Biochemist: The target is an FHA domain-containing protein from Planctomycetia, with this sequence: MNARLVPTDGGPPIDLVKDLSVVGRDADCEVQLDHKSVSKQHCVLVKTEGLILVRDLGSTNGTRVNNTRVRRAALMPNDTLSVANVKFTVKFGEELEREMAAAEAPRKAGGPTPLRRNALPDVYPD

The starting nanobody, numbered sequentially along its chain, is: QVQLVESGGGVVQPGRSLRLSCAASGSGLELLLMGWYRQAPGKQRELVASISSITDGTNYADSVKGRFTISRDNSKNTMYLQMNSLKPEDTAVYYCYAVFARIINEDDVEFLLYWGQGTQVTVSS

Predicted complex (target, then binder):
Amino acid sequence: MNARLVPTDGGPPIDLVKDLSVVGRDADCEVQLDHKSVSKQHCVLVKTEGLILVRDLGSTNGTRVNNTRVRRAALMPNDTLSVANVKFTVKFGEELEREMAAAEAPRKAGGPTPLRRNALPDVYPD
Amino acid sequence: QVQLVESGGGVVQPGRSLRLSCAASGSGLELLLMGWYRQAPGKQRELVASISSITDGTNYADSVKGRFTISRDNSKNTMYLQMNSLKPEDTAVYYCYAVFARIINEDDVEFLLYWGQGTQVTVSS
């Protein structure tokens, strides 16, 4: 599924390409944020079953969703994700798929993956 | 171990209202999200609405915005879907779903997704 972090300060959107994206200051992070208030490995974003989940990795300055400090949470389309003081609007779902379709000739598959009835108890195998 | 108990489905005329509810239980698990999917005969299952148990943030399908309202009880793991101005196109089986986290240790957290058995909503004259 397609997903983006759109910086609230007007910077370029960041595509979440992998199903698991570490966000942090470290150069090896999937989403690198060169900002001193951001921990080296600050949080992780998980794309699964048409959802985006966030888990804070013990960051110094915290991970927030709509100004609520979280250890773990589901993200909704258009939520504000704060990685320390660095803020993003989270984009995915029907609105993003319409935006990508309206840009003419998109080559990417759209839409979230359908969820299964009690057949997938977690993201990771037991 | 995880139980999702749905109620509130039925048969109604167009323009009327129904309220669905879903109670979630599961010991040793942190509830992150609850929501509703629906499936009409011969169609793919589609998202209707969801609500975060952590932030109370909500999400709605375009087809139900302004007509449906999702909410939850602050003191309970219970979610509600108020469905107003119902249309024949809303006829479907509605499935409650919930996302939990299971914390195995500081470095090992599992995310778990569970579904209810579904409740029928039929909108016809």

Structural biologist: All structures and binding outcomes here are computed predictions, not assay measurements.

Biochemist: The first round makes L33Y in CDR1 and G57S in CDR2. Would this variant outcompete the starting design?

Structural biologist: Yes, it is predicted to, so both substitutions stay. Y33 keeps the leucine's contacts with target L51, A74 and M76. Where glycine only grazed target M76, S57 rests against it and hydrogen-bonds to target D79. The pose shifts, bringing binder Y97 against target L51. Either substitution could be responsible.

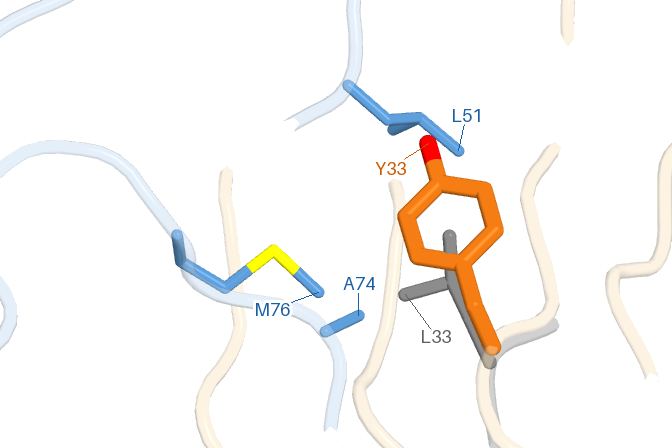
L33Y beside target L51, A74 and M76, with the old side chain gray, the new one orange and target residues blue. Only one of the repeated predictions is pictured each time, with dashes for its possible hydrogen bonds; a bond that most other predictions lack is treated as absent in the text.

Biochemist: Where does N59M with A101D stand against the best design so far?

Structural biologist: Far behind in predicted binding. M59 adds target M76 to its P77 contact, and D101 in CDR3 gains a salt bridge with target R72. But the pose shifts, and binder I103 loses target R72 while binder D107 loses a backbone hydrogen bond to target R55. The rearrangement may cost more than the new contacts provide.

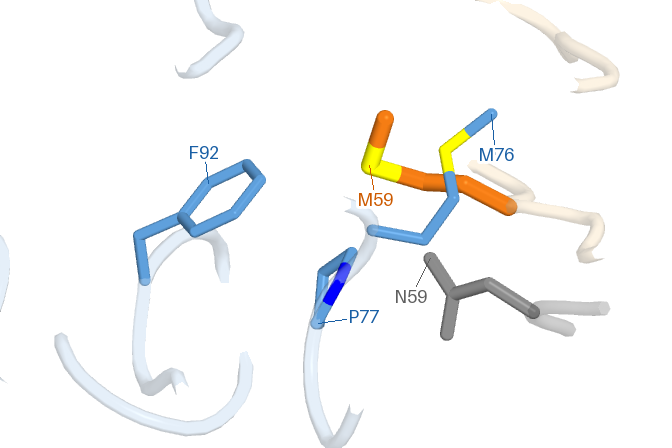
N59M with target M76, P77 and F92.

Biochemist: What would you expect E30M, E110D and L113V to do to binding?

Structural biologist: Probably weaken it greatly; the variant cannot be placed reliably. Methionine cannot make E30's salt bridge with target R72, and valine shortens the side chain that met target E49. Binder E110 had no steady contact. The lost charge is one possible cause.

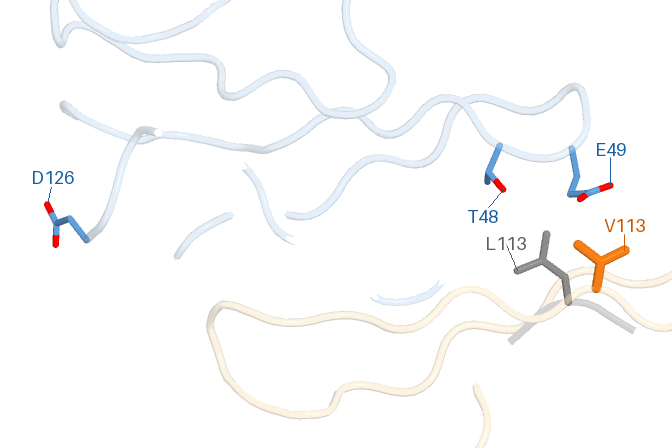
L113V with target T48, E49 and D126.

Biochemist: Any binding penalty from I54W, S57Y and I103Y?

Structural biologist: Yes, a large predicted one, with no trustworthy pose. I54 lay against target V70 and A73, S57 bonded to target D79, and I103 leaned on target R72. These spots may lack room for bulky rings.

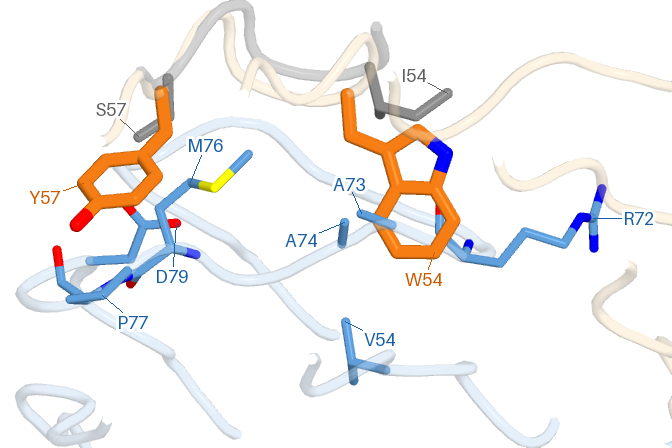
I54W and S57Y, laid onto the earlier pose, near target A73, M76 and D79.

Biochemist: Do T58V, F111H and L113D leave binding better or worse?

Structural biologist: Better, in the prediction, and all are carried forward. V58 skims target M76 as threonine did, and H111 keeps the contact with target L53. Binder S52 gains a hydrogen bond to the backbone of target A74. Yet D113 puts a negative charge near target E49, and binder Y97 and V99 slip from target L51 and L53. The contacts don't readily explain the gain.

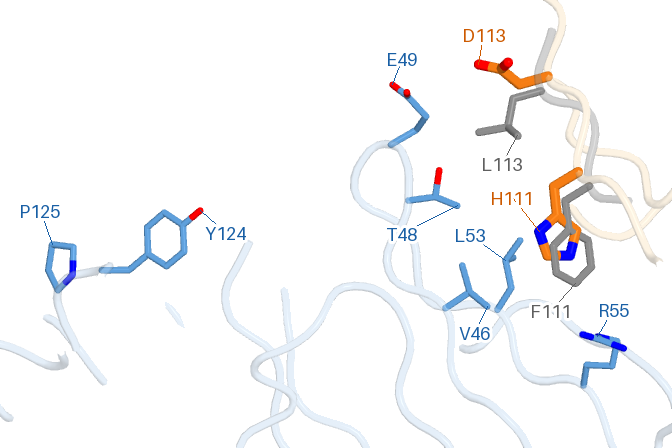
F111H and L113D with target T48, E49, L53 and R55.

Biochemist: With Y33M, I103T and E106D, would the binder lose grip?

Structural biologist: Yes, its modelled grip loosens sharply. M33 retains target L51 and A74 but loses M76, which binder S50 picks up. T103 only brushes target R72, D106 loses a faint contact with target R55, and binder S52's hydrogen bond disappears. Thinner packing may be the cost.

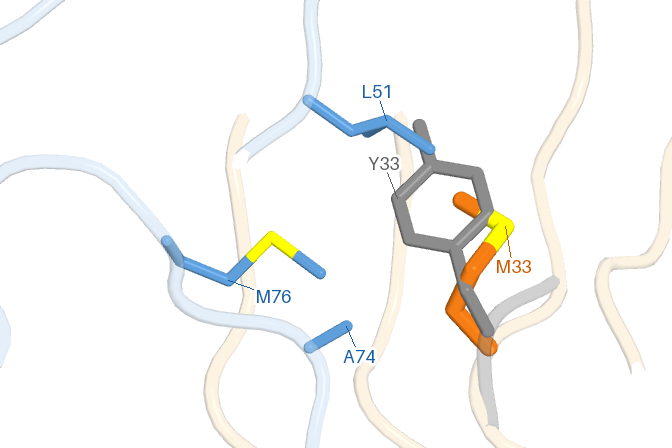
Y33M with target L51, A74 and M76.

Biochemist: Would a variant with L32T and I103A outcompete the best design so far?

Structural biologist: No, it is predicted to lose badly, and its placement is uncertain. Both original side chains lay against target R72. Arginine has a hydrocarbon stem beneath its charged tip, and smaller residues may cover it poorly.

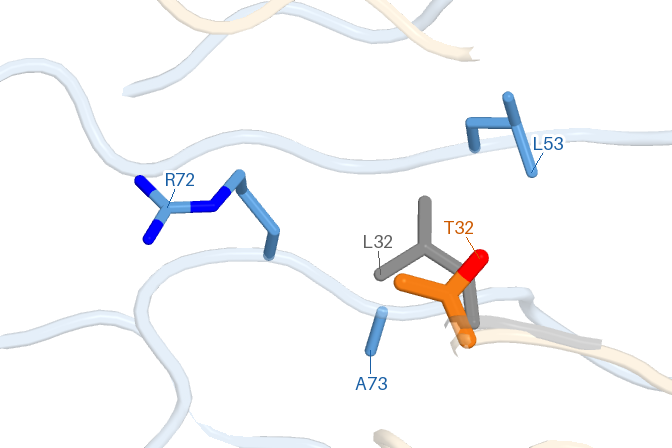
L32T, laid onto the earlier pose, near target L53, R72 and A73.

Biochemist: Where does Y33M with V99I stand?

Structural biologist: Behind the best design so far, as computed. I99 in CDR3 sits firmly against target L51 and L53, which valine hardly reached. But M33 again loses target M76, and binder S52 again loses its hydrogen bond. That repetition suggests tyrosine fits this hydrophobic patch better, though Y33M is never tested alone.

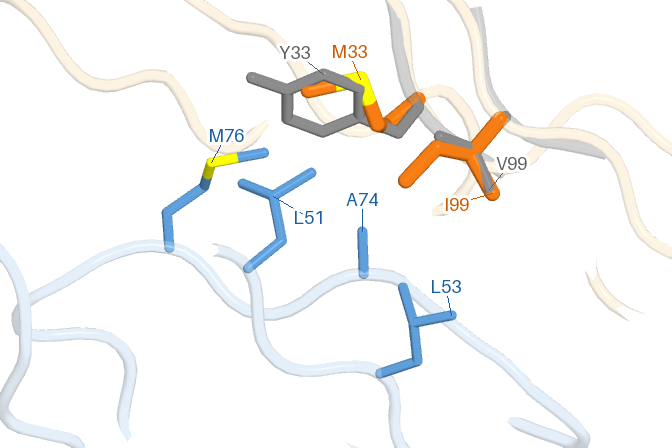
Y33M and V99I with target L51, L53, A74 and M76.

Biochemist: What should Y33T, I54V and V99T do to binding?

Structural biologist: Probably weaken it severely; no dependable pose emerges. Y33 covered target L51, A74 and M76, I54 met target A73, and V99 grazed target L51 and L53. Smaller or more polar replacements may leave that surface poorly covered.

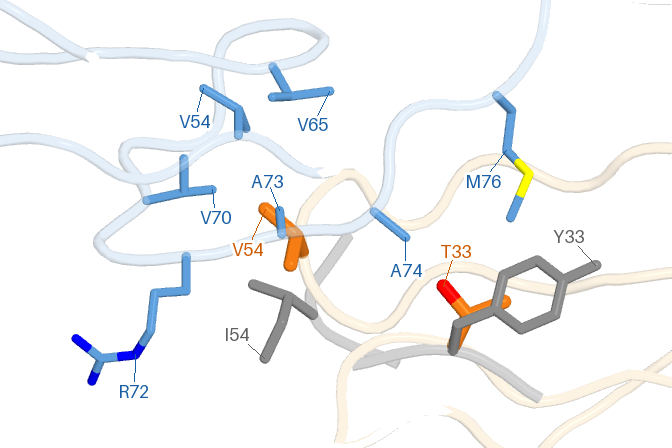
I54V and Y33T, laid onto the earlier pose, near target V70, A73, A74 and M76.

Biochemist: Any penalty from L32I and T55R?

Structural biologist: Yes, a heavy one is predicted, and the pose is unresolved. Isoleucine branches closer to the backbone than the leucine that met target R72. Arginine brings length and charge where compact T55 touched target V65. Either could spoil the fit.

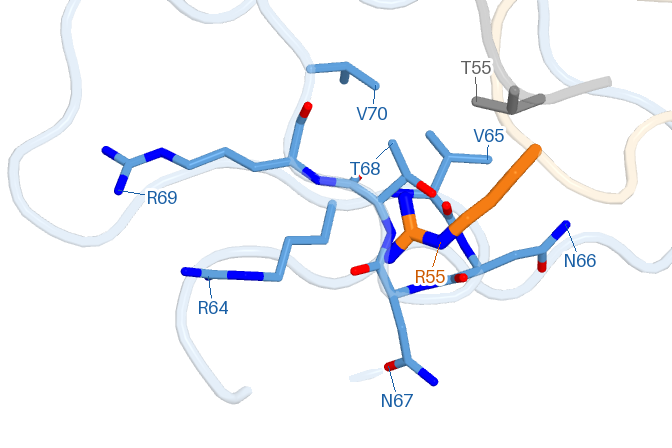
T55R, laid onto the earlier pose, near target R64, V65 and N66.

Biochemist: Is binding better or worse with S57N and N59Q?

Structural biologist: Much worse, by prediction. N57 gives up serine's contacts with target M76 and D79, instead hydrogen-bonding to target N66 as the pose shifts. Q59 still touches target P77. The new bond may be a poor substitute for the old arrangement.

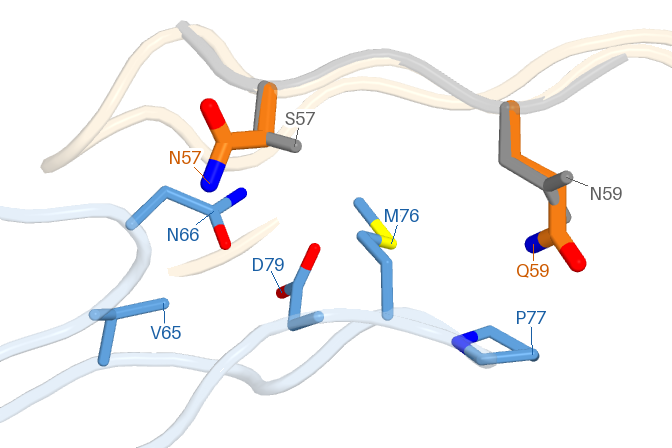
S57N and N59Q near target N66, M76, P77 and D79, with the old binder laid onto the new pose.

Biochemist: Would L32M, I54V and N59Q cost the binder grip?

Structural biologist: Yes, its predicted grip loosens greatly. M32 keeps target R72 and adds A73, V54 keeps target A73 and adds V70, and Q59 stays on target P77. These contacts don't account for the drop.

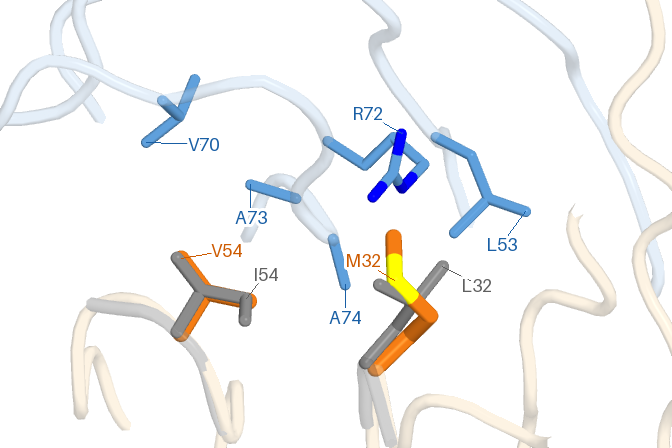
L32M and I54V with target V70, R72 and A73.

Biochemist: Would L32V with S52L outcompete the best design so far?

Structural biologist: No, it is expected to lose by a wide margin, with no credible placement. Valine shortens the side chain against target R72. Leucine removes the hydroxyl where S52 bonded to the backbone of target A74, and may crowd that strand.

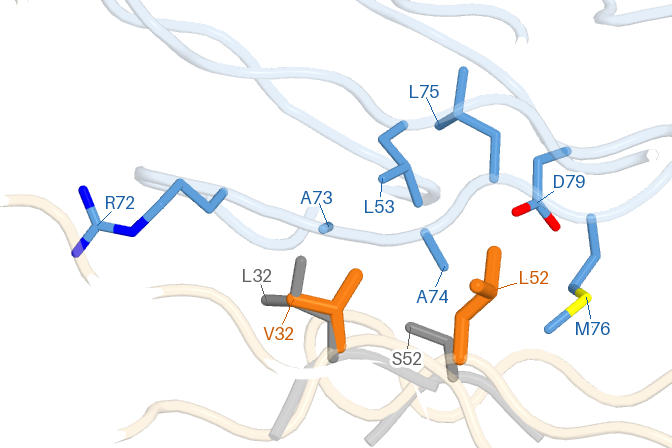
S52L and L32V, laid onto the earlier pose, near target R72, A73 and A74.

Biochemist: Where does the variant with L32S, V99F and E106D stand?

Structural biologist: Far behind in the predictions, and its pose is unreliable. Serine offers target R72 little of leucine's nonpolar surface, while phenylalanine may be too large beside target L51 and L53. E106 had only a marginal contact with target R55.

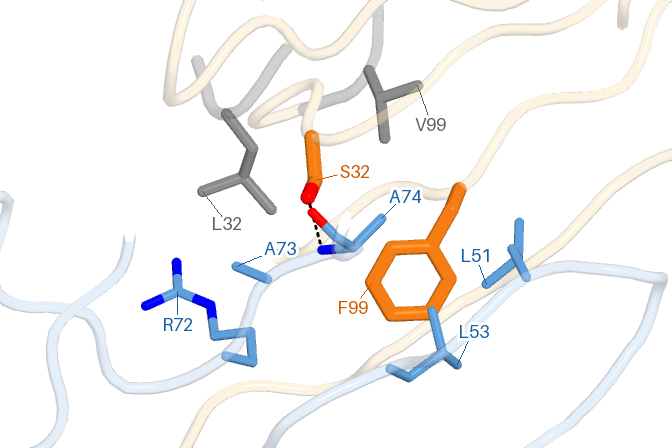
L32S and V99F with target L51, L53 and R72.

Biochemist: What do you expect from Y33S, I54L and H111K?

Structural biologist: Probably far weaker binding, without a convincing pose. Serine removes the ring covering target L51, A74 and M76, leucine reshapes the contact with target A73, and lysine brings a charge toward target L53. Any of these could disturb the hydrophobic packing.

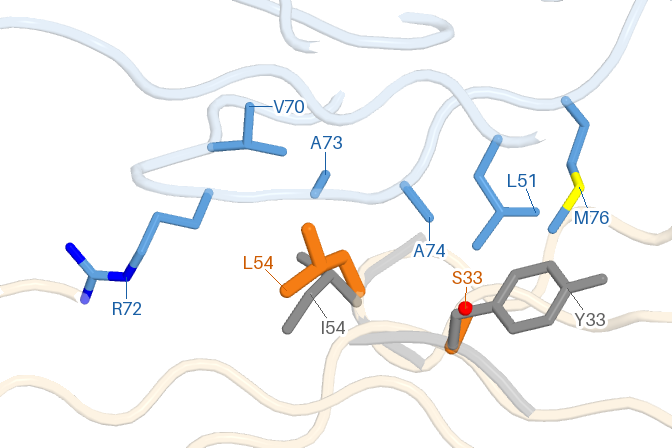
I54L and Y33S, laid onto the earlier pose, near target L51, A73, A74 and M76.

Biochemist: Any penalty from D107N, H111F and D113H?

Structural biologist: None; they bring a predicted bonus and are kept. H113 removes the like charge beside target E49, nestles against target T48 and E49, and hydrogen-bonds to T48. F111 restores the original ring on target L53, and N107 skims target R55 as aspartate did. Binder E30 settles against target R72, although S52 loses its hydrogen bond. Position 113 is a plausible source of the gain, but it isn't isolated.

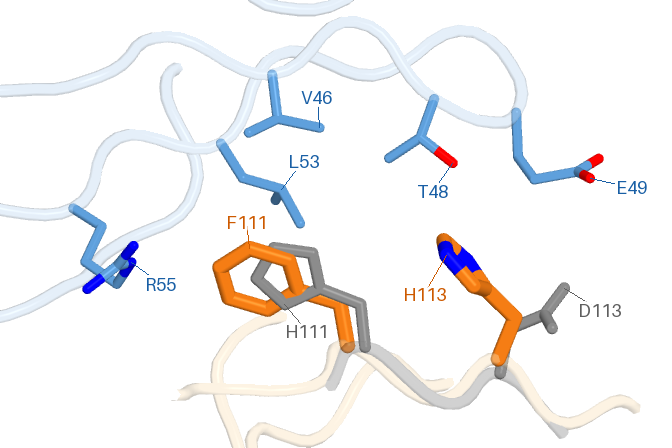
H111F and D113H with target T48, E49, L53 and R55.

Biochemist: Do Y97L and I103L leave binding better or worse?

Structural biologist: Neither; predicted binding is about equal, so the best design so far stays. L97 loses tyrosine's contact with target L51, L103 only brushes target R72, and binder H113 loses its hydrogen bond. Binder N59 gains target M76. That may compensate, or the lost contacts may be dispensable.

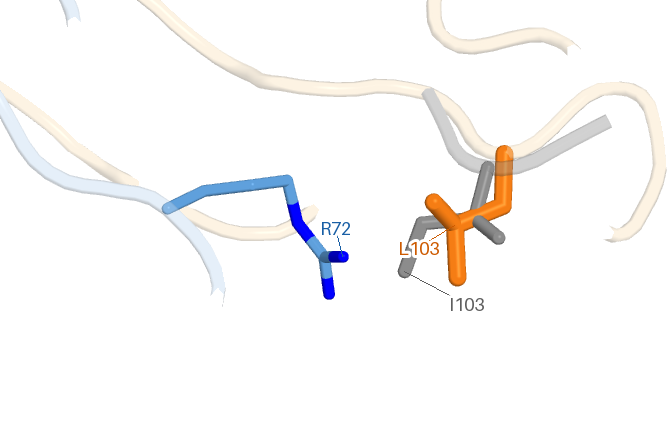
I103L with target R72.

Biochemist: Which design comes out best overall?

Structural biologist: The one from round sixteen, carrying L33Y, G57S, T58V, D107N and L113H relative to the start. It is predicted to bind far better than the starting design, with a confidently modelled interface. Its sequence is: QVQLVESGGGVVQPGRSLRLSCAASGSGLELLYMGWYRQAPGKQRELVASISSITDSVNYADSVKGRFTISRDNSKNTMYLQMNSLKPEDTAVYYCYAVFARIINENDVEFLHYWGQGTQVTVSS

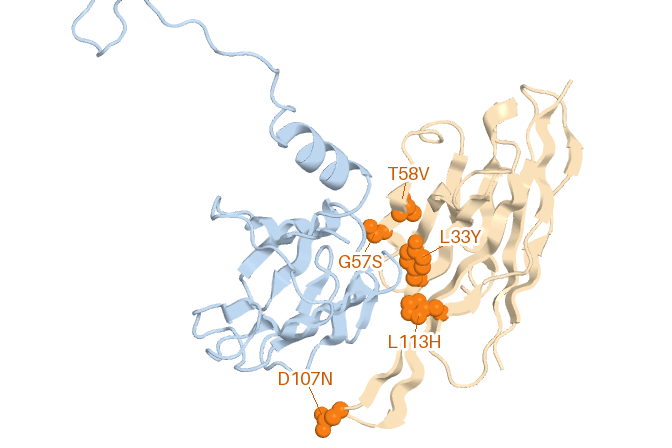
The final complex, with the target pale blue, the binder pale orange and side chains that differ from the start as orange spheres.

Biochemist: What does this target want from a binder?

Structural biologist: The predictions favor nonpolar coverage of its strands: binder Y33 over target L51, A74 and M76, F111 on target L53, and I54 on target A73. Target R72 is met by aliphatic L32 and I103, with a salt bridge from binder E30. Binder V109 lies along target R55.

At the edges, they favor compact or polar side chains: binder T55 at target V65, S57 bonding to target D79, N59 at target P77, and H113 at target T48 and E49. Framework D62 keeps its salt bridge with target R98.

They disfavor shrinking binder Y33, crowding CDR2 with bulky residues, and replacing L32, I54 or N59, even conservatively. Binder positions 97 and 103 appear to tolerate leucine. Because substitutions always come in groups, these preferences are inferences, and an added contact alone does not ensure better predicted binding.